Engineer: The target is a type II toxin-antitoxin system RelE/ParE family toxin: MTCGIIFSDRALKQLKKTGKNVQKRIISTLERIKIRPHAHVTKLVGDPGYRLQVGDYRVILDIDEGDLVILVIKTGHRKKIYK

The starting binder is a nanobody, numbered sequentially along its chain: QVKLEESGGGLVQAGGSLRLSCAASGSVSSIFSMGWFRQAPGKEREFVADITIQIGIIYYADSVKGRFTIYRDNYKNTVYLQMNSLKPEDTAVYYCNAEGLYSPDNYWGQGTQVTVSS

Co-folded model of the target and the binder:
Amino acid sequence: MTCGIIFSDRALKQLKKTGKNVQKRIISTLERIKIRPHAHVTKLVGDPGYRLQVGDYRVILDIDEGDLVILVIKTGHRKKIYK
Amino acid sequence: QVKLEESGGGLVQAGGSLRLSCAASGSVSSIFSMGWFRQAPGKEREFVADITIQIGIIYYADSVKGRFTIYRDNYKNTVYLQMNSLKPEDTAVYYCNAEGLYSPDNYWGQGTQVTVSS
């Protein structure tokens, strides 16, 4: 039984707005970590679920019976002036 | 190591239809996108359409939008290009292409000739 990756409709729409290079990076990262997802994700504070940082993007997800359920993909990009 | 096999090309009258097929074999789990490029005599190879395998995002060249449809068979690692309302300008060798998920590698089929007579 292989771990699956399931994209919500919201996450798909958000991913479609990115370029192919961003899509490849997010998808390849998810494929690599799905074997041991808890070693790579951070538990959210105050909300259910987990966060995974991929470059300038934050991926909000649940882990459900070994499957990664991708809920939101949003830029966590900080402009240089905000760091 | 990905191998691509195209089929479905041929000669058709303007306004006609053809369906191209591309079957992938080998390391198919490492494919990010599959699609089609074409090259007419004396012209550069140009993008036609592709689909991202994991998420199903589809892109078309403007010249084929509304006439061509790309889709895949979930069970056979096969991508199809349904070409409707064909024009003489669509005459070209059509190449299947796959882009790797983990690297910039691209894989190409041998090409299939599509000829649209006026």

Analyst: All structures and changes in binding here are predictions, not measurements.

Engineer: The binder's Tyr59, in CDR2, rests against target Lys20 and hydrogen-bonds to Gln23. Is Y59H worth making?

Analyst: Not for binding; little change is expected. His59 makes no lasting target contact, and the salt bridge to target Lys20 passes from binder Asp50 to Glu99. The tyrosine's contacts seem dispensable. The starting design remains the template, the best design so far.

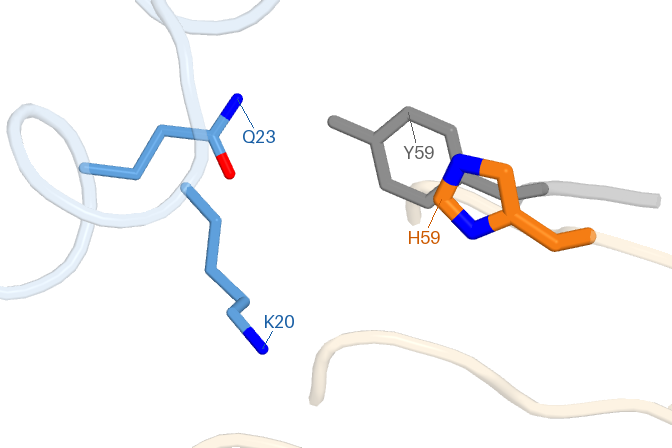
Y59H beside target Lys20 and Gln23, with the old side chain gray, the new one orange and target residues blue. Only one of the repeated predictions is pictured each time, with dashes for its possible hydrogen bonds; the text counts only contacts that most of the models share.

Engineer: Phe32, in CDR1, lies against target Lys20, Gln23 and Lys24. Does the F32Q mutant bind more or less tightly than the template?

Analyst: Far less tightly, by prediction. No reliable binding arrangement emerges. Glutamine probably cannot replace the broad ring against the hydrocarbon stems of those target side chains.

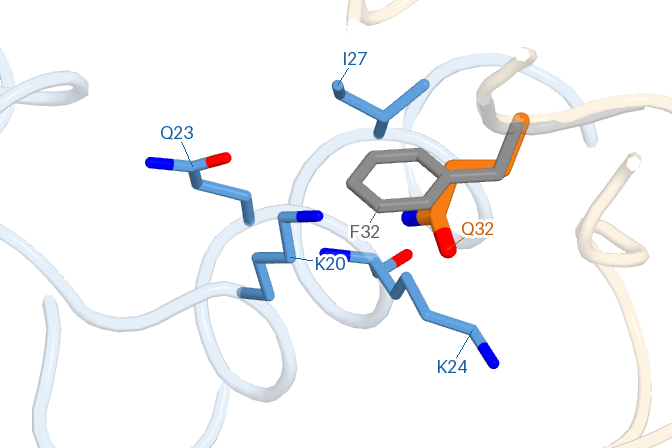
F32Q laid onto the template's pose, near target Lys20, Gln23, Lys24 and Ile27.

Engineer: Thr52, in CDR2, only grazes target Gln23. Is T52V expected to increase affinity?

Analyst: Yes, an increase is expected, and this becomes the template. Val52 brushes target Lys20, Gln23 and Ile27. Exchanging a hydroxyl for a methyl may suit the nonpolar surface around Ile27, though such light contacts explain little.

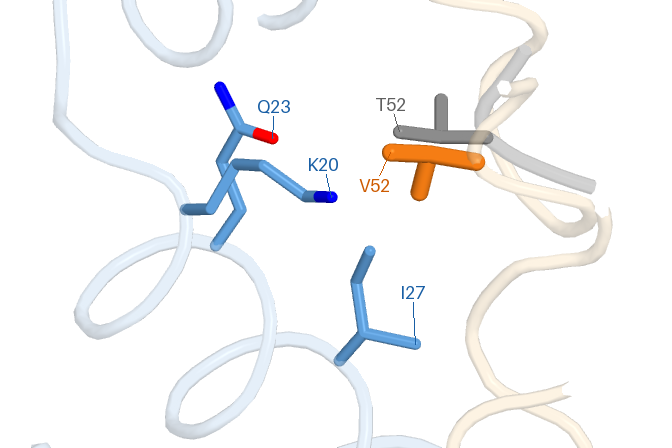
T52V with target Lys20, Gln23 and Ile27.

Engineer: In CDR2, Gln54 touches target Ile27, while Tyr59 meets target Lys20 and Gln23. Does Q54P/Y59V reduce binding?

Analyst: Yes, a reduction is predicted. Pro54 still touches Ile27, but Val59 loses steady contact. Binder Ser33 and Glu99 gain polar links to Lys20, apparently without compensating. Either mutation could be responsible.

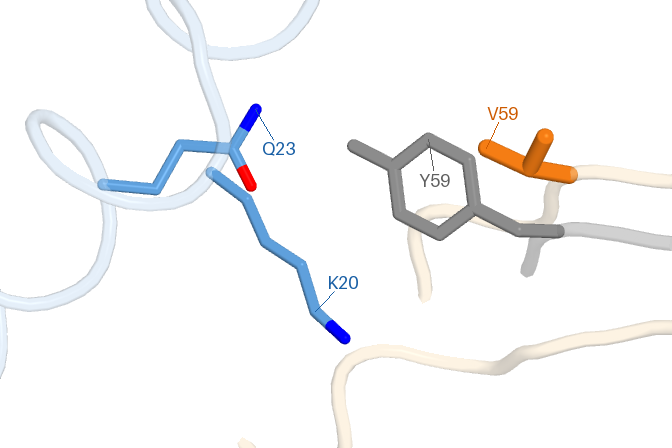
Y59V with target Lys20 and Gln23.

Engineer: What about Q54V alone, at that contact with target Ile27? Is it worthwhile?

Analyst: Probably not; binding is predicted to fall. Val54 keeps the Ile27 contact, so the contacts don't explain the loss. Glutamine's length or polarity may matter.

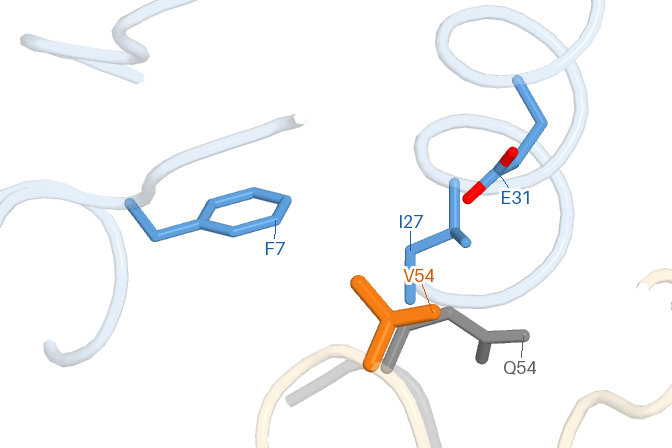
Q54V with target Phe7, Ile27 and Glu31.

Engineer: Leu101, in CDR3, sits against target Ile27 and Ser28. Does L101N make binding tighter or weaker?

Analyst: Much weaker in the prediction, with no dependable pose. A shorter, polar amide is probably a poor substitute for leucine over this partly hydrophobic stretch of helix.

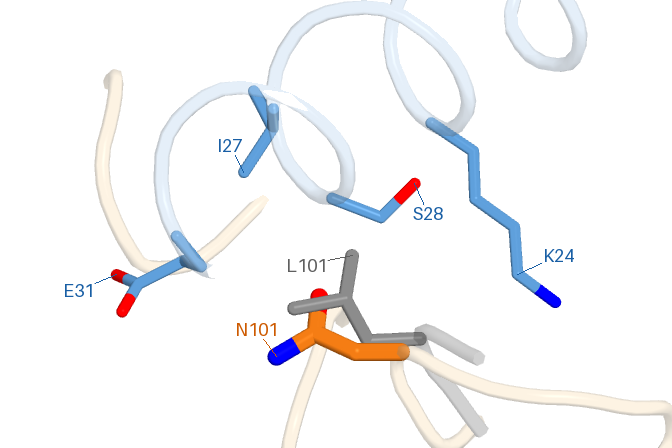
L101N with target Lys24, Ile27, Ser28 and Glu31.

Engineer: Binder Phe32 covers target Lys20, Gln23 and Lys24, and Val52 skims target Lys20, Gln23 and Ile27. Should F32E/V52Y raise affinity?

Analyst: No; a large decrease is expected, and the binder cannot be placed with confidence. Glutamate might seem suited to the lysines, but it removes the ring, and Tyr52 may crowd the interface. Their effects cannot be separated.

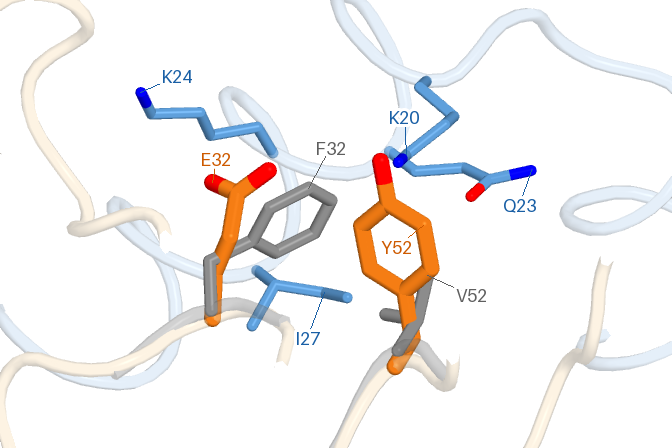
F32E/V52Y laid onto the template's pose, near target Lys20, Gln23, Lys24 and Ile27.

Engineer: F32I puts a different hydrophobic side chain where the ring meets target Lys20, Gln23 and Lys24. Does it reduce binding?

Analyst: Yes, predicted binding drops sharply, and no convincing complex forms. Hydrophobicity alone appears insufficient; branched isoleucine probably lacks the flat shape this site accommodates.

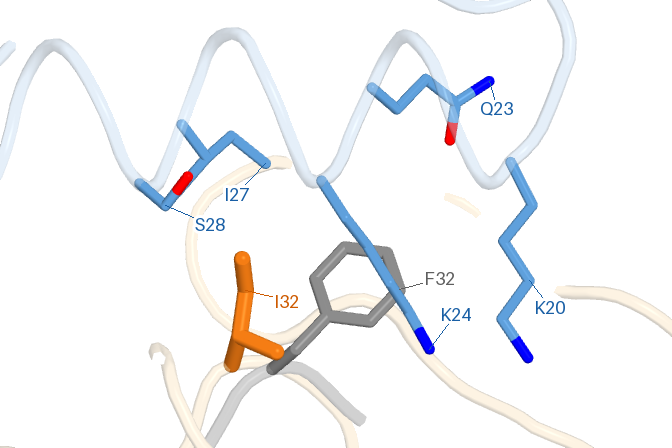
F32I with target Lys20, Gln23, Lys24, Ile27 and Ser28.

Engineer: F32H/G100I changes that same ring along with CDR3's Gly100, whose backbone hydrogen-bonds to target Lys24. Worth it?

Analyst: Probably not; binding is predicted to fall steeply, leaving no trustworthy pose. Histidine is smaller and more polar than phenylalanine, while isoleucine adds bulk and restricts the loop. Either could hurt.

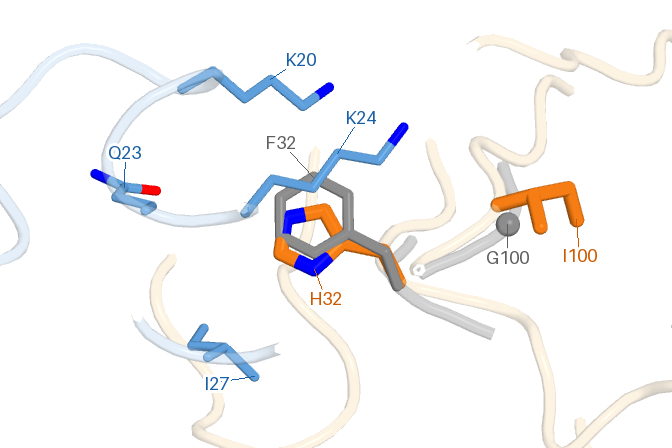
F32H/G100I with target Lys20, Gln23, Lys24 and Ile27.

Engineer: Tyr102, in CDR3, leans on target Ser28 and Arg32. Does the Y102S mutant bind more or less strongly?

Analyst: Less strongly, as modelled. Ser102 only grazes target Lys24, and binder Gln54 leaves target Ile27. Binder Ser103 still hydrogen-bonds to Lys24, but no longer through its backbone. Losing the ring's coverage of the helix is the likely cost.

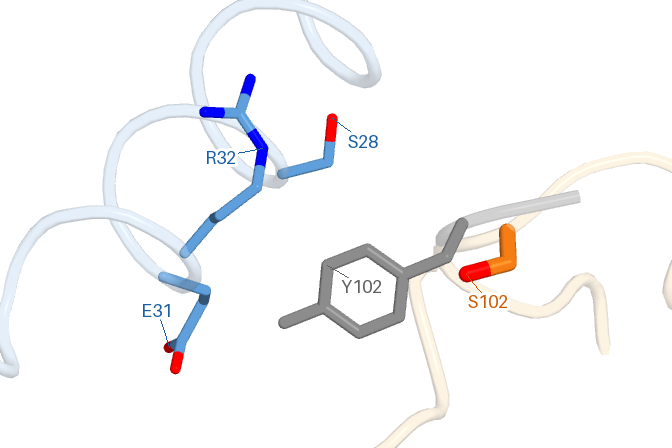
Y102S with target Ser28, Glu31 and Arg32.

Engineer: Y102H/S103Y replaces that tyrosine and binder Ser103, whose backbone bonds to target Lys24. Is affinity expected to rise?

Analyst: No; a decrease is expected. His102 makes only faint contact with target Lys24 and Ser28, as does Tyr103 with Lys24. Binder Gln54 trades target Ile27 for a hydrogen bond to Glu31. CDR3 seems to sit less snugly, though neither mutation can be singled out.

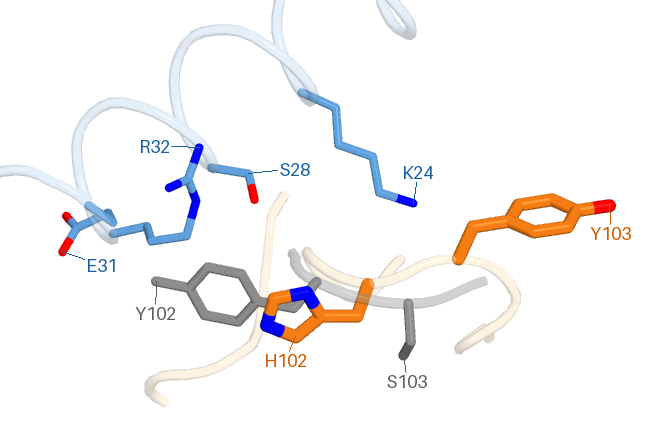
Y102H/S103Y with target Lys24, Ser28, Glu31 and Arg32.

Engineer: Ile55, in CDR2, nestles among target Phe7, Leu12, Leu15, Gln23 and Ile27. Does I55V reduce binding?

Analyst: No, predicted binding increases, and I55V joins T52V in the template. Val55 gives up Gln23 but keeps the hydrophobic partners, and binder Ile57 now reaches target Leu15. The smaller side chain may let the loop settle closer.

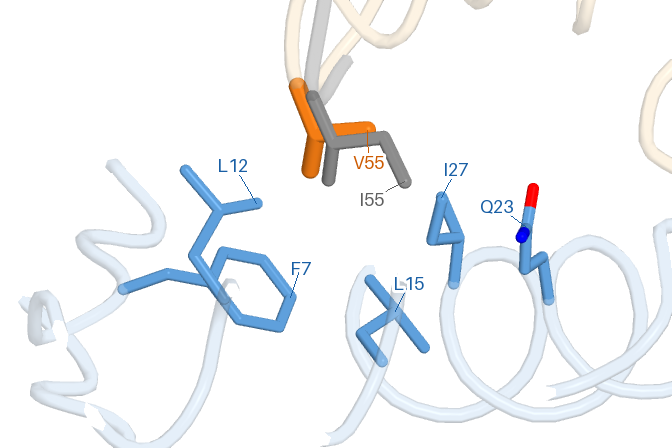
I55V with target Phe7, Leu12, Leu15, Gln23 and Ile27.

Engineer: Asp50, in CDR2, forms a salt bridge with target Lys20. Is D50R worth making?

Analyst: Probably not; a large loss of binding is predicted, with no reliable placement. Arginine puts a longer, positive side chain near the lysine, so repulsion and crowding are both plausible.

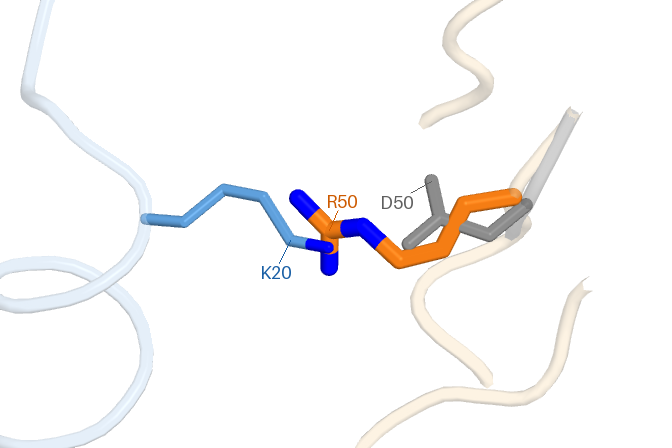
D50R laid onto the template's pose, near target Lys20.

Engineer: Binder Gly100 holds target Lys24 through a backbone hydrogen bond. Does G100P bind more or less tightly than the template?

Analyst: Less tightly, according to the prediction. Pro100 retains that bond, so the contacts offer no explanation. Proline may restrict a backbone that benefits from glycine's freedom.

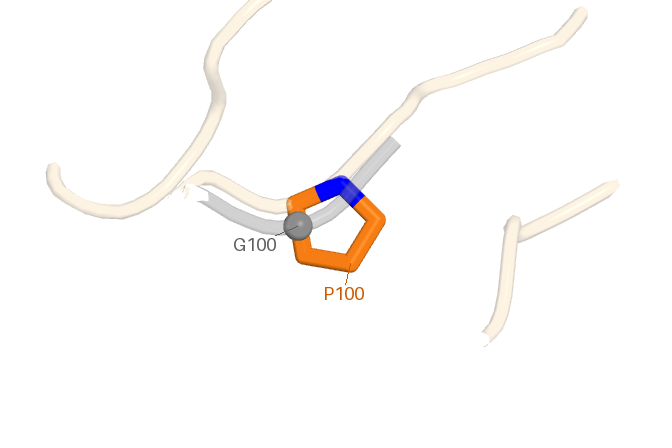
G100P, with no target residue close enough to be drawn.

Engineer: In this template, binder Phe32 presses against target Gln23 and Lys24. Is F32L expected to increase affinity?

Analyst: No; a large decrease is expected. Leu32 keeps Lys24 but loses Gln23, while binder Ser33 and Glu99 pick up polar links to target Lys20. These apparently cannot make up for the ring's broad face.

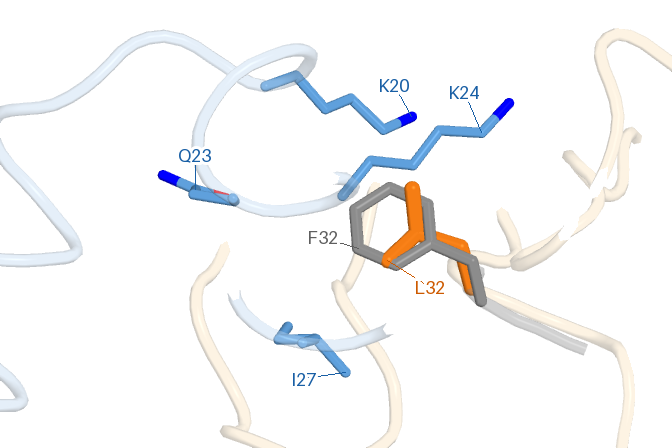
F32L with target Lys20, Gln23, Lys24 and Ile27.

Engineer: F32Q/D50N replaces the ring on target Gln23 and Lys24 and neutralizes the aspartate paired with target Lys20. Does it reduce binding?

Analyst: Yes, severely in the prediction, and no credible pose remains. F32Q alone does similar damage on the starting design, so this says little about D50N.

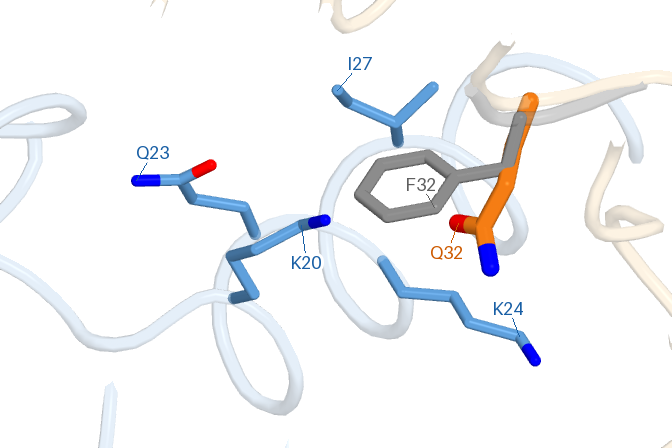
F32Q from the double mutant laid onto the template's pose, near target Lys20, Gln23, Lys24 and Ile27.

Engineer: F32Y adds a hydroxyl to the ring touching target Gln23 and Lys24. Is that worthwhile?

Analyst: Probably not; binding is predicted to fall, though less than with the other replacements here. Tyr32 contacts target Lys20, Gln23, Lys24 and Ile27 and hydrogen-bonds to Gln23. Binder Ile58 and Tyr59 gain target Lys16, and binder Glu99 touches Lys20, but Lys20 loses its salt bridge with Asp50 and its contact with Tyr59. Accommodating the hydroxyl may cost more than the added contacts return.

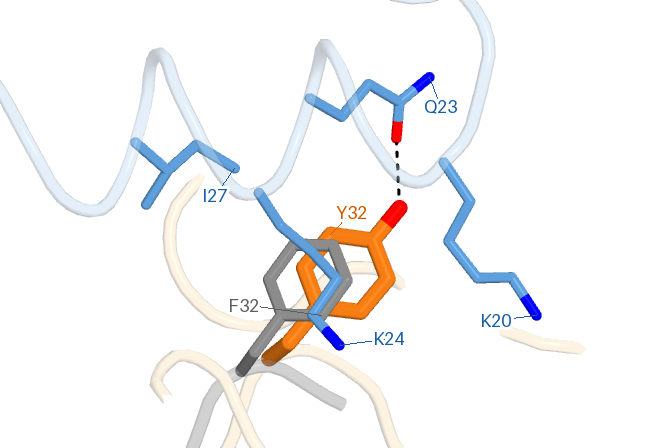
F32Y with target Lys20, Gln23, Lys24 and Ile27.

Engineer: Binder Tyr59 meets target Lys20 and Gln23, and binder Tyr102 lies on target Ser28 and Arg32. Does Y59H/Y102F bind more or less strongly?

Analyst: More strongly, by prediction, and it becomes the template. His59 only brushes Gln23, while Phe102 covers target Ser28, Glu31 and Arg32. Lys20 gains contact with binder Phe32, a hydrogen bond with Ser33 and a salt bridge with Glu99. Y59H alone is about neutral on the starting design, which hints that Y102F helps, but the template has changed and the two may act together.

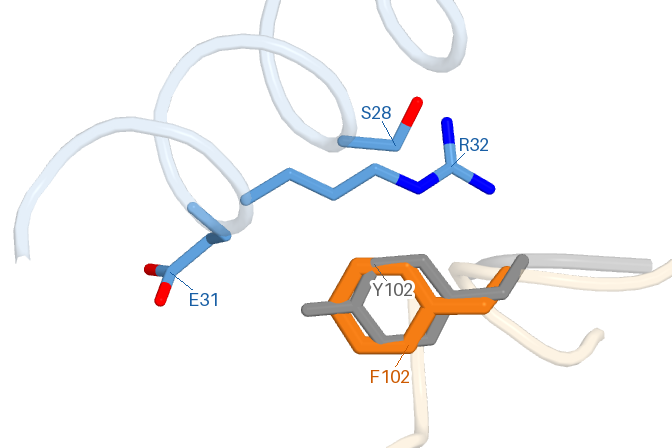
Y102F with target Ser28, Glu31 and Arg32.

Engineer: Which design is best overall?

Analyst: The one carrying T52V/I55V/Y59H/Y102F. It is predicted to bind far better than the start, with moderate confidence in its modelled interface. Its sequence is: QVKLEESGGGLVQAGGSLRLSCAASGSVSSIFSMGWFRQAPGKEREFVADIVIQVGIIHYADSVKGRFTIYRDNYKNTVYLQMNSLKPEDTAVYYCNAEGLFSPDNYWGQGTQVTVSS

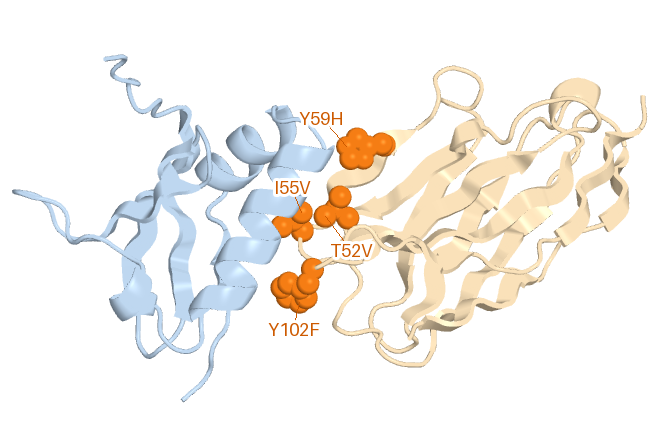
The whole final complex, with the target pale blue, the binder pale orange and the side chains that differ from the start as orange spheres.

Engineer: What does this target want from a binder?

Analyst: The predictions favor well-fitted nonpolar side chains along the target's helices, with polar partners for its lysines. Binder position 32 prefers phenylalanine against target Lys20, Gln23 and Lys24; even tyrosine falls short. The hydrophobic patch of target Phe7, Leu12, Leu15 and Ile27 suits a compact valine at binder position 55, supported by Ile57, with Val52 and Gln54 nearby. In CDR3, leucine at 101 and a six-membered aromatic ring at 102, phenylalanine in the best design, cover the helix from target Ile27 to Arg32.

Target Lys20 is met by binder Asp50, Ser33 and Glu99, and target Lys24 by Glu99 and the backbones of Gly100 and Ser103. Binder position 59 tolerates histidine. The predictions argue against replacing Phe32, putting arginine at 50, valine at 54 or proline at 100, or using small polar side chains at 101 and 102.